# A nanobody against a Flavobacteriaceae SmpA / OmlA family protein

The surface covered by this nanobody was a patch of short helices and loops on a SmpA / OmlA family protein from Flavobacteriaceae, rich in acidic side chains with a few hydrophobic ones among them. Structures and outcomes alike were computed rather than measured, with each change in binding reflecting a model's rating of the predicted interface.

Target sequence, possibly one domain of the protein: MKFRILTLILIILTSCINETKFDSEVWNKKGVDWQVTDFREKMVADLIKSDTLIGLNKIELFELIGKPGREFDNKLEYLVREKYEWNVDPEYIKYLWVDLDKNGIVTNCYLEKTR

Starting nanobody, numbered sequentially along the chain: QVQLQESGGGLVQAGGSLRLSCAASERISNLRFVGWFRQGPGKEREFAAAIRLIGGRTYYADSVKGRFTISRDNDKNTVYLQMNSLKPDDTAVYYCAAIGRYKGGSGRDADDYDYWGQGTQVTVSS

The two are predicted to dock like this:
């Protein structure tokens, strides 16, 4: 009883901590398969809530988090995670969206989750 | 890791000037931010100024804007805080701090900073 409770608490503690601090070297690792790798997913909340990207121009932004997967008029899209489960369809895809003003300065960023 | 050493603190009359220096143990081009924070008697530590080392963009608290100027000398691995028109309310321990090149943070929140100097006392007499 006592030892099993301790083991369960340890497992819960290790599994409940899903966020890590942003680290641009980890974010920018090459050759990563985002279907099995959650590096960006674990740190994207810290990236957003710390306001790390706000006020950056594109040069500063790309140095920190790399080039986007897609670029639209005033929005940049970064793939964060593409997760598949037992089904062939993705369980979800997460994107970081980065909004730019007319001068190319980051004004906002947010996470989008889709199916 | 990065070590930071402040100097230039002291006693000055109101209206006077001081220049603080922050010497880094590594090249400051390997840092994302260097900033100055201050803690007055009985107060919480507060942001004063910061410089983003890539591009040299500077940031100031409203309370010091127009009076304080942050600058850098890459060759000397040093960041400066020029403090003009000093007021008694500027009396504080001034801390230099840095954010590593690959780390996040806005540069204006003390919690963003990984490396801290020991502090230097600035006292402004009336």
């Amino acid at each position: 009883m006592k030892f099993r409770i301790l083991t369960l608490i340890l497992i819960i503690l290790t599994s409940c901590i899903n966020e890590t601090k942003f680290d641009s070297e980890v974010w920018n690792k090459k050759g990563v398969d985002w279907q099995v790798t959650d590096f960006r997913e674990k740190m994207v909340a810290d990236l957003i809530k710390s306001d790390t990207l706000i006020g950056l121009n594109k040069i500063e932004l790309f140095e920190l988090i790399g080039k986007p997967g897609r670029e639209f008029d005033n929005k940049l899209e970064y793939l964060v995670r593409e997760k598949y489960e037992w089904n062939v369809d993705p369980e979800y895809i997460k994107y970081l969206w980065v909004d730019l003003d007319k001068n190319g300065i980051v004004t906002n960023c947010y996470l989008e989750k889709t199916r | 890791q990065v070590q930071l050493q402040e100097s230039g603190g002291g006693l000055v009359q109101a209206g006077g000037s001081l220049r603080l220096s922050c010497a880094a143990s590594e090249r400051i081009s390997n840092l994302r931010f260097v900033g100055w924070f201050r803690q007055g008697p009985g107060k919480e530590r507060e942001f004063a100024a910061a410089i983003r080392l890539i591009g040299g963009r500077t940031y100031y608290a409203d309370s010091v804007k127009g009076r304080f100027t942050i600058s850098r000398d890459n060759d000397k691995n040093t960041v400066y805080l020029q403090m003009n028109s000093l007021k008694p309310d500027d009396t504080a321990v001034y801390y230099c701090a840095a954010i590593g090149r690959y780390k996040g943070g806005s540069g204006r929140d003390a919690d963003d900073y990984d490396y801290w100097g020991q502090g230097t006392q600035v006292t402004v007499s009336s």

At the start, the binder's CDR2 residues R52 and R57 formed salt bridges with target E60. In CDR3, R101 paired with target E63 and K103 with target D23, while the backbones of Y102 and G105 hydrogen-bonded to target S24 and T52, respectively. Each candidate was compared with the baseline, the best design up to that point.

## The middle of CDR3

The first candidate combined G104F and G105P, and computed binding fell steeply. Binder G104 had only grazed target F22 and T52, while G105 had made its backbone bond to T52. The model could no longer place the binder reliably. Added bulk and proline's rigid backbone may have distorted the loop, though neither replacement was tested alone.

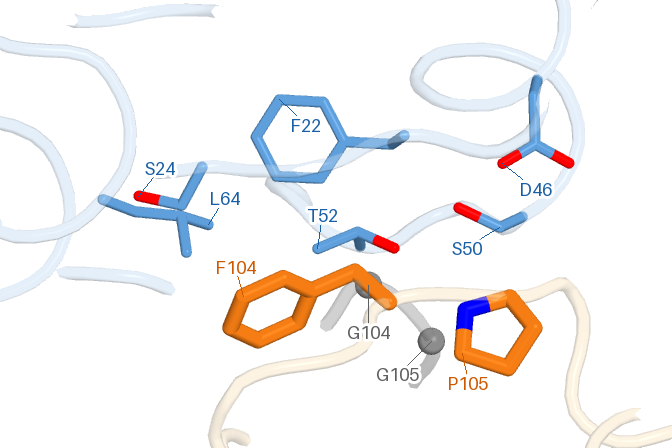
G104F and G105P near target F22, S50 and T52, with old side chains in gray, new ones in orange and target residues in blue. Here and below, any dashes link polar atoms that lie close in one sampled model; only those that persist from model to model count as bonds in the text.

S106T was predicted to impair binding. Binder S106 had made only slight contact with target S50 and D51, yet threonine left the placement uncertain. So light a contact did not explain the loss, although a branch close to the backbone may have hindered the loop.

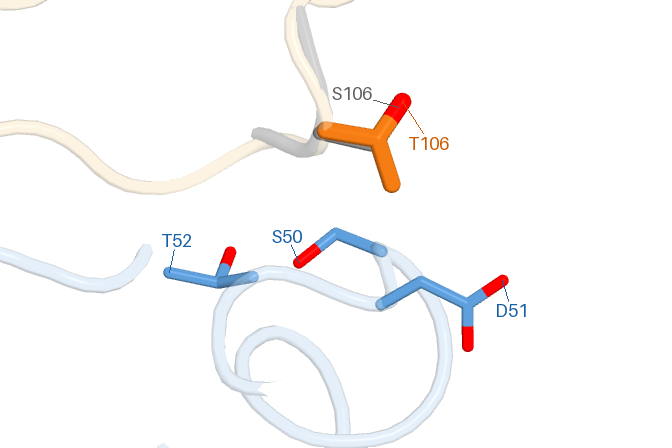
S106T, laid onto the earlier design's pose, with target S50, D51 and T52.

Y102R with S106E left computed binding about level. Binder R102 kept the backbone bond to target S24 and leaned on L64 instead of E25, while E106 rested against target K49 and S50. The binder shifted, gaining hydrogen bonds to target T52 and D51 but losing the R52 and R101 salt bridges and the G105 bond. These changes apparently offset each other, and the starting design remained the baseline.

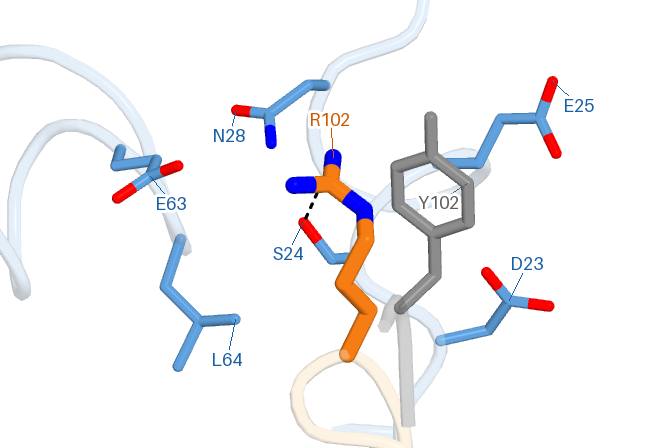
Y102R with target S24, E25 and L64.

## CDR2 and CDR3 around target E60, D46 and T52

I54L with D112Y outperformed the baseline in silico, and both were carried forward. In CDR2, L54 settled against target E60 and E63, which isoleucine had only brushed. In CDR3, D112 had lacked a steady partner, whereas Y112 lay against target D46 and S50 and hydrogen-bonded to D46. Binder S106 also met target D51, and the backbone of D111 bonded to target K21. Swapping a negative charge for a hydrogen-bond donor plausibly suited this acidic patch, but the credit belonged to the pair.

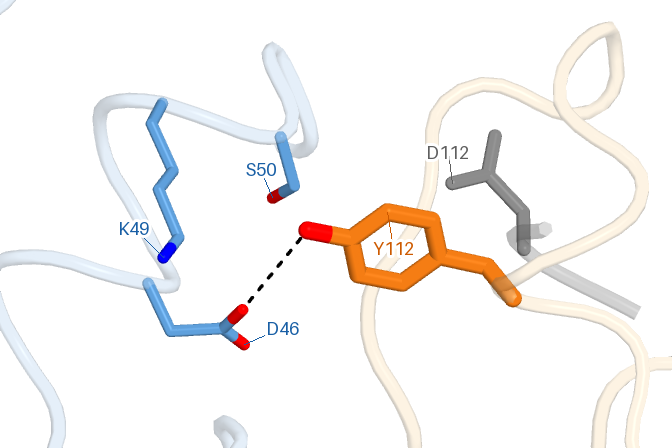
D112Y with target D46, K49 and S50.

G105Y, together with the reversal Y112D, sent computed binding sharply down. No dependable complex emerged. The candidate had given up the tyrosine that bonded to target D46 and put a large ring where glycine had approached target T52, and either could have contributed.

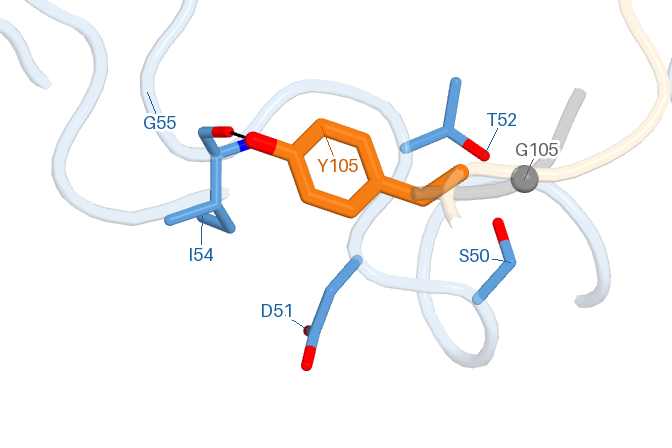
G105Y with target S50, D51 and T52.

On its own, G105D was predicted to impair binding severely, again leaving the binder's position unresolved. As proline and tyrosine had also appeared in poor candidates, the likeliest reading was that the close backbone approach to target T52 depended on glycine's small size or flexibility.

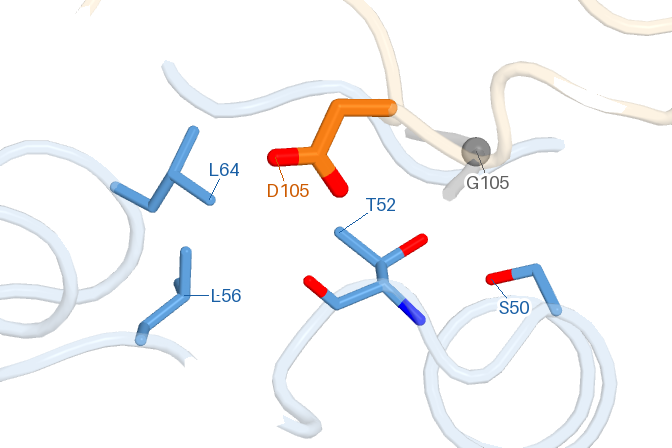
G105D with target S50, T52, L56 and L64.

## CDR1 and CDR2 over target T52 to L64

Computed binding went up with R32F and L54M, which both entered the baseline. In CDR1, R32 had rested on target L64, whereas F32 lay against T52. Binder M54 reached target L56, E60 and L64, its flexible, nonpolar chain seemingly well suited to the leucines.

Neighboring contacts rearranged too. Binder R52 traded its E60 salt bridge and L56 contact for a bond to the backbone of target I54, R57 lost its bond to target G55, and Y102 gained one to target E63. Better hydrophobic contact may have outweighed the losses, though the two replacements could not be judged separately.

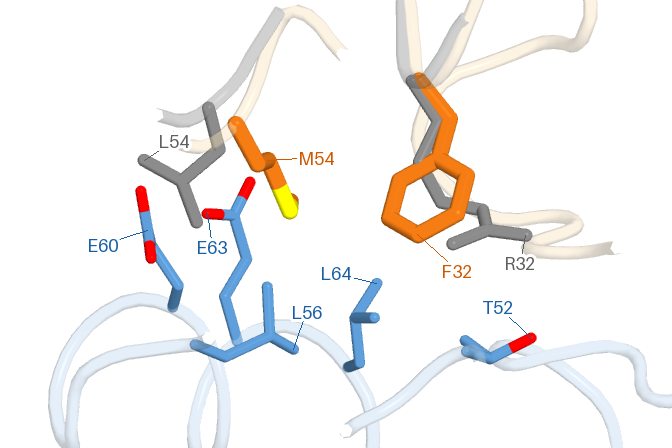
L54M and R32F, with the old binder laid onto the new pose, near target T52, L56, E60 and L64.

The CDR2 pair R52S and G55N underperformed badly in silico. Binder S52 made no lasting contact, presumably being too short to reach the backbone of target I54 as arginine had. Binder N55 only skimmed target G55, L56 and E60, adding little to glycine's faint contact with E60.

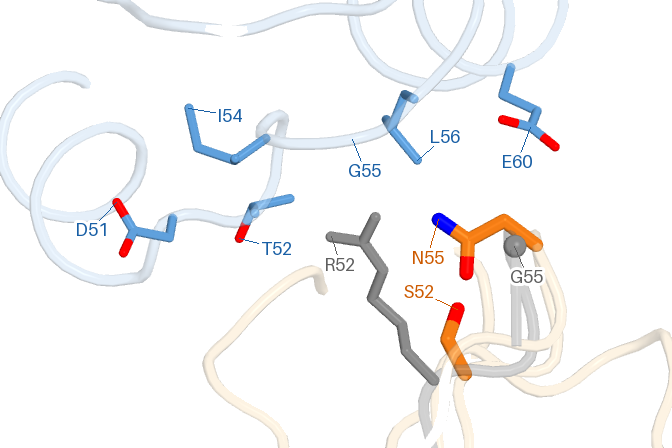
R52S and G55N with target I54, G55, L56 and E60.

## Contacts with target E63, S24, I54 and D46

R101Y with Y102S made little difference to computed binding and was not kept. Binder Y101 stayed against target E63, with a hydrogen bond in place of the salt bridge. S102 lost the tyrosine's side-chain contacts with target S24 and E63 but preserved the backbone bond to S24. Elsewhere, binder F33 and R52 picked up target D51, R52 regained L56, and Y112 left S50. Neither the charge at 101 nor the ring at 102 seemed indispensable.

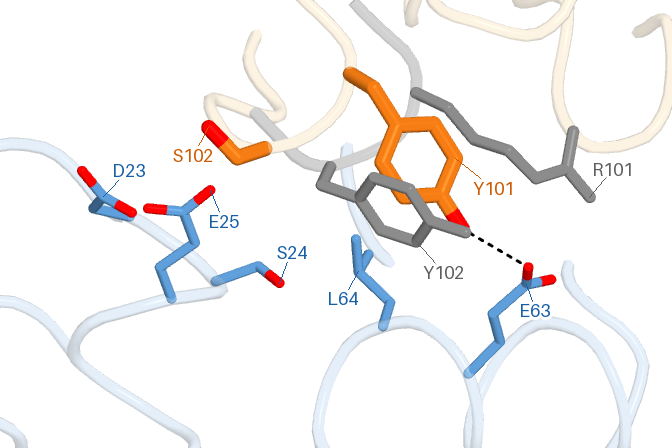
Y102S and R101Y with target S24, E25 and E63.

A large drop in computed binding followed R52H with Y112N, and the model found no convincing arrangement. Histidine lacked the reach of the arginine that had bonded to target I54, while asparagine offered less surface than the tyrosine lying across target K21, D46 and S50. Either shortening might have been responsible.

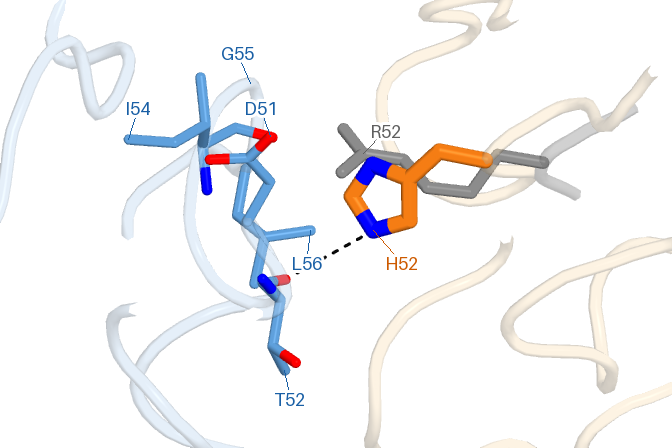
R52H with target D51, T52 and I54.

R101A and Y112F together were predicted to impair binding heavily, with no trustworthy placement. Alanine could not pair with target E63, and phenylalanine kept the ring but lacked the hydroxyl for bonding to target D46. The result suggested that at least one of these polar contacts mattered.

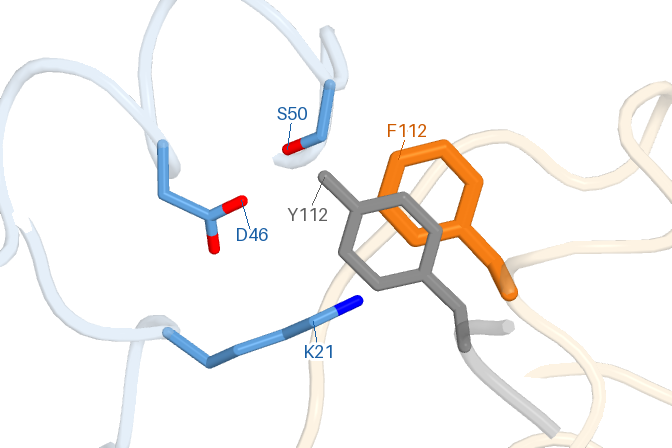
Y112F with target K21, D46 and S50.

## CDR1 and the neighboring loops

F33A alone fell far below the baseline in silico, leaving the complex poorly defined. Binder F33 had no steady target contact in the baseline, so the contacts gave no explanation. Its ring may have supported the binder's own loops.

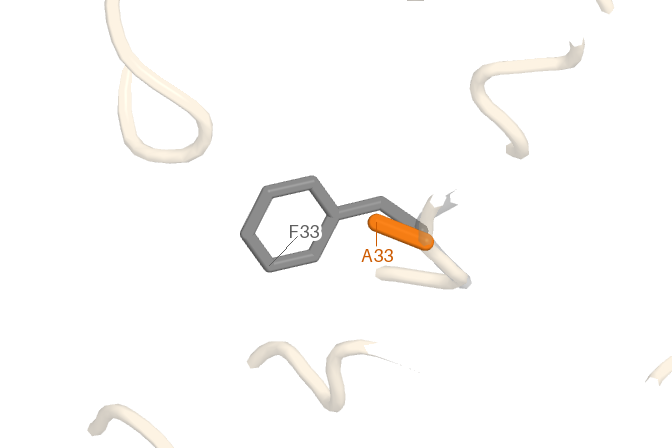
F33A laid onto the earlier design's pose, with no target residue close enough to be drawn.

With F32Y and Y112I, computed binding dropped steeply and the docking became unreliable. The first replacement added a hydroxyl to the ring lying against target T52. The second removed both the ring and the hydrogen-bond donor beside target D46, and their effects could not be separated.

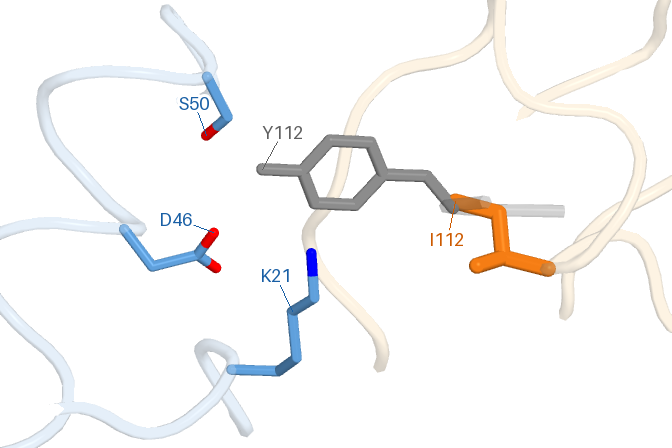
Y112I with target K21, D46 and S50.

F32V with R52M also underperformed by a wide margin in silico. Valine had less surface to offer target T52, and methionine, though long, could not donate arginine's hydrogen bond to the backbone of target I54. With no credible complex to inspect, both explanations remained inferences.

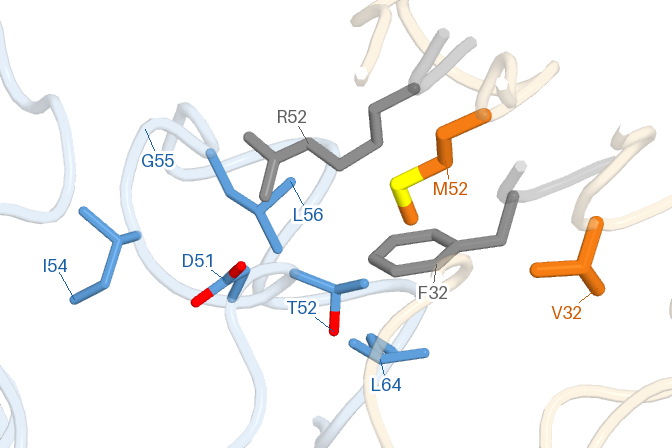
R52M and F32V with target T52, I54 and L56.

The pairing of F32I and G55P was predicted to weaken binding greatly, and the binder again could not be placed with confidence. Isoleucine kept position 32 hydrophobic but removed the flat ring beside target T52. Proline may have strained the CDR2 turn, where binder G55 had sat near target E60.

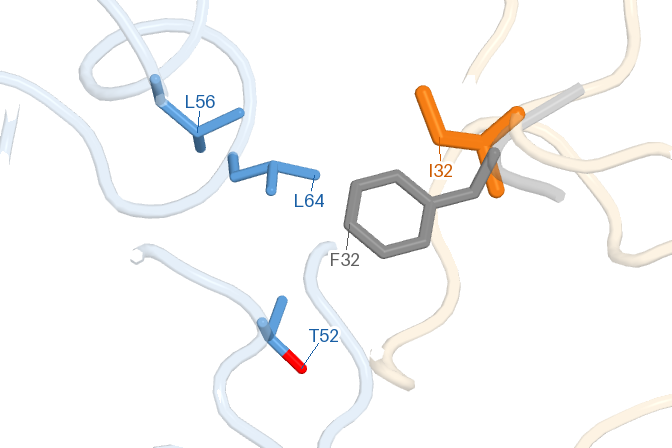
F32I with target T52, L56 and L64.

## CDR3 beside target S24

Y102L was predicted to improve binding and became the baseline. Binder L102 kept the backbone bond to target S24 and nestled against S24 and E25, giving up tyrosine's contact and hydrogen bond with target E63. That backbone bond had persisted with tyrosine, arginine, serine and leucine, so it appeared to be the anchor, with leucine perhaps fitting the start of the helix more snugly.

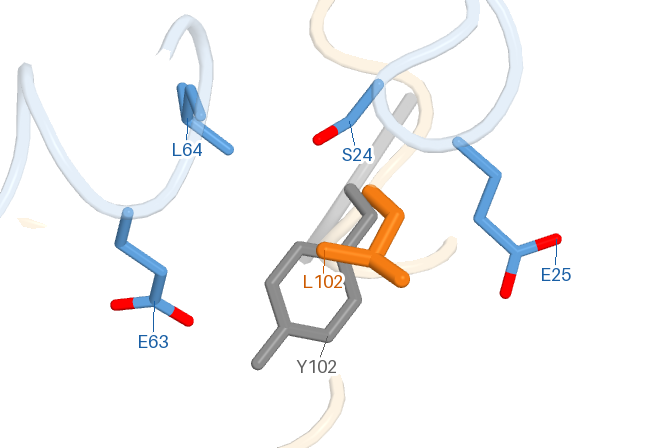
Y102L with target S24, E25 and E63.

## The whole interface

The best design overall carried R32F, I54M, Y102L and D112Y. It far outperformed the starting nanobody in silico, and its interface was predicted with confidence.

Final sequence: QVQLQESGGGLVQAGGSLRLSCAASERISNLFFVGWFRQGPGKEREFAAAIRLMGGRTYYADSVKGRFTISRDNDKNTVYLQMNSLKPDDTAVYYCAAIGRLKGGSGRDADYYDYWGQGTQVTVSS

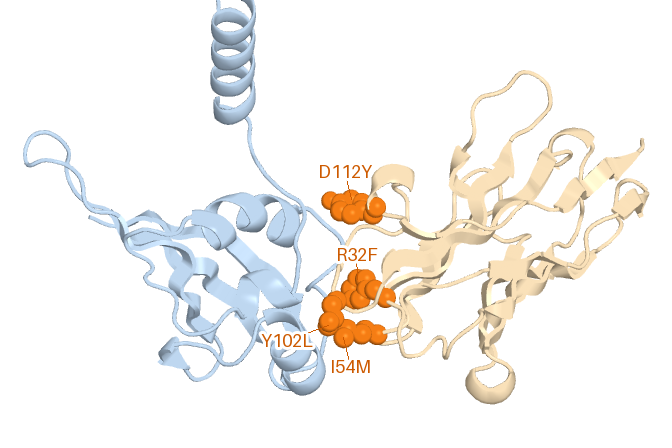
The final complex, with the target in pale blue, the binder in pale orange and the side chains that differ from the start as orange spheres.

The predictions favored a hydrophobic center, with binder F32 against target T52 and L64 and a flexible M54 across target L56, E60, E63 and L64. Around it, they favored a long donor at binder position 52, where arginine bonded to the backbones of target D51 and I54, and tyrosine at 112, bonded to target D46. Support for these choices came from paired replacements. Binder K103 and R101 kept salt bridges to target D23 and E63, although K103 was never varied and a candidate with tyrosine at 101 held level.

Single replacements gave the clearest preferences: leucine over tyrosine at binder position 102, glycine over aspartate at 105, serine over threonine at 106, and phenylalanine over alanine at 33, whose ring ended up against target D51. The predictions argued against adding a side chain at 105 or stripping the ring from 33. More tentatively, they disfavored aliphatic side chains or tyrosine at 32, replacing the glycine at 55, and losing R52 or Y112.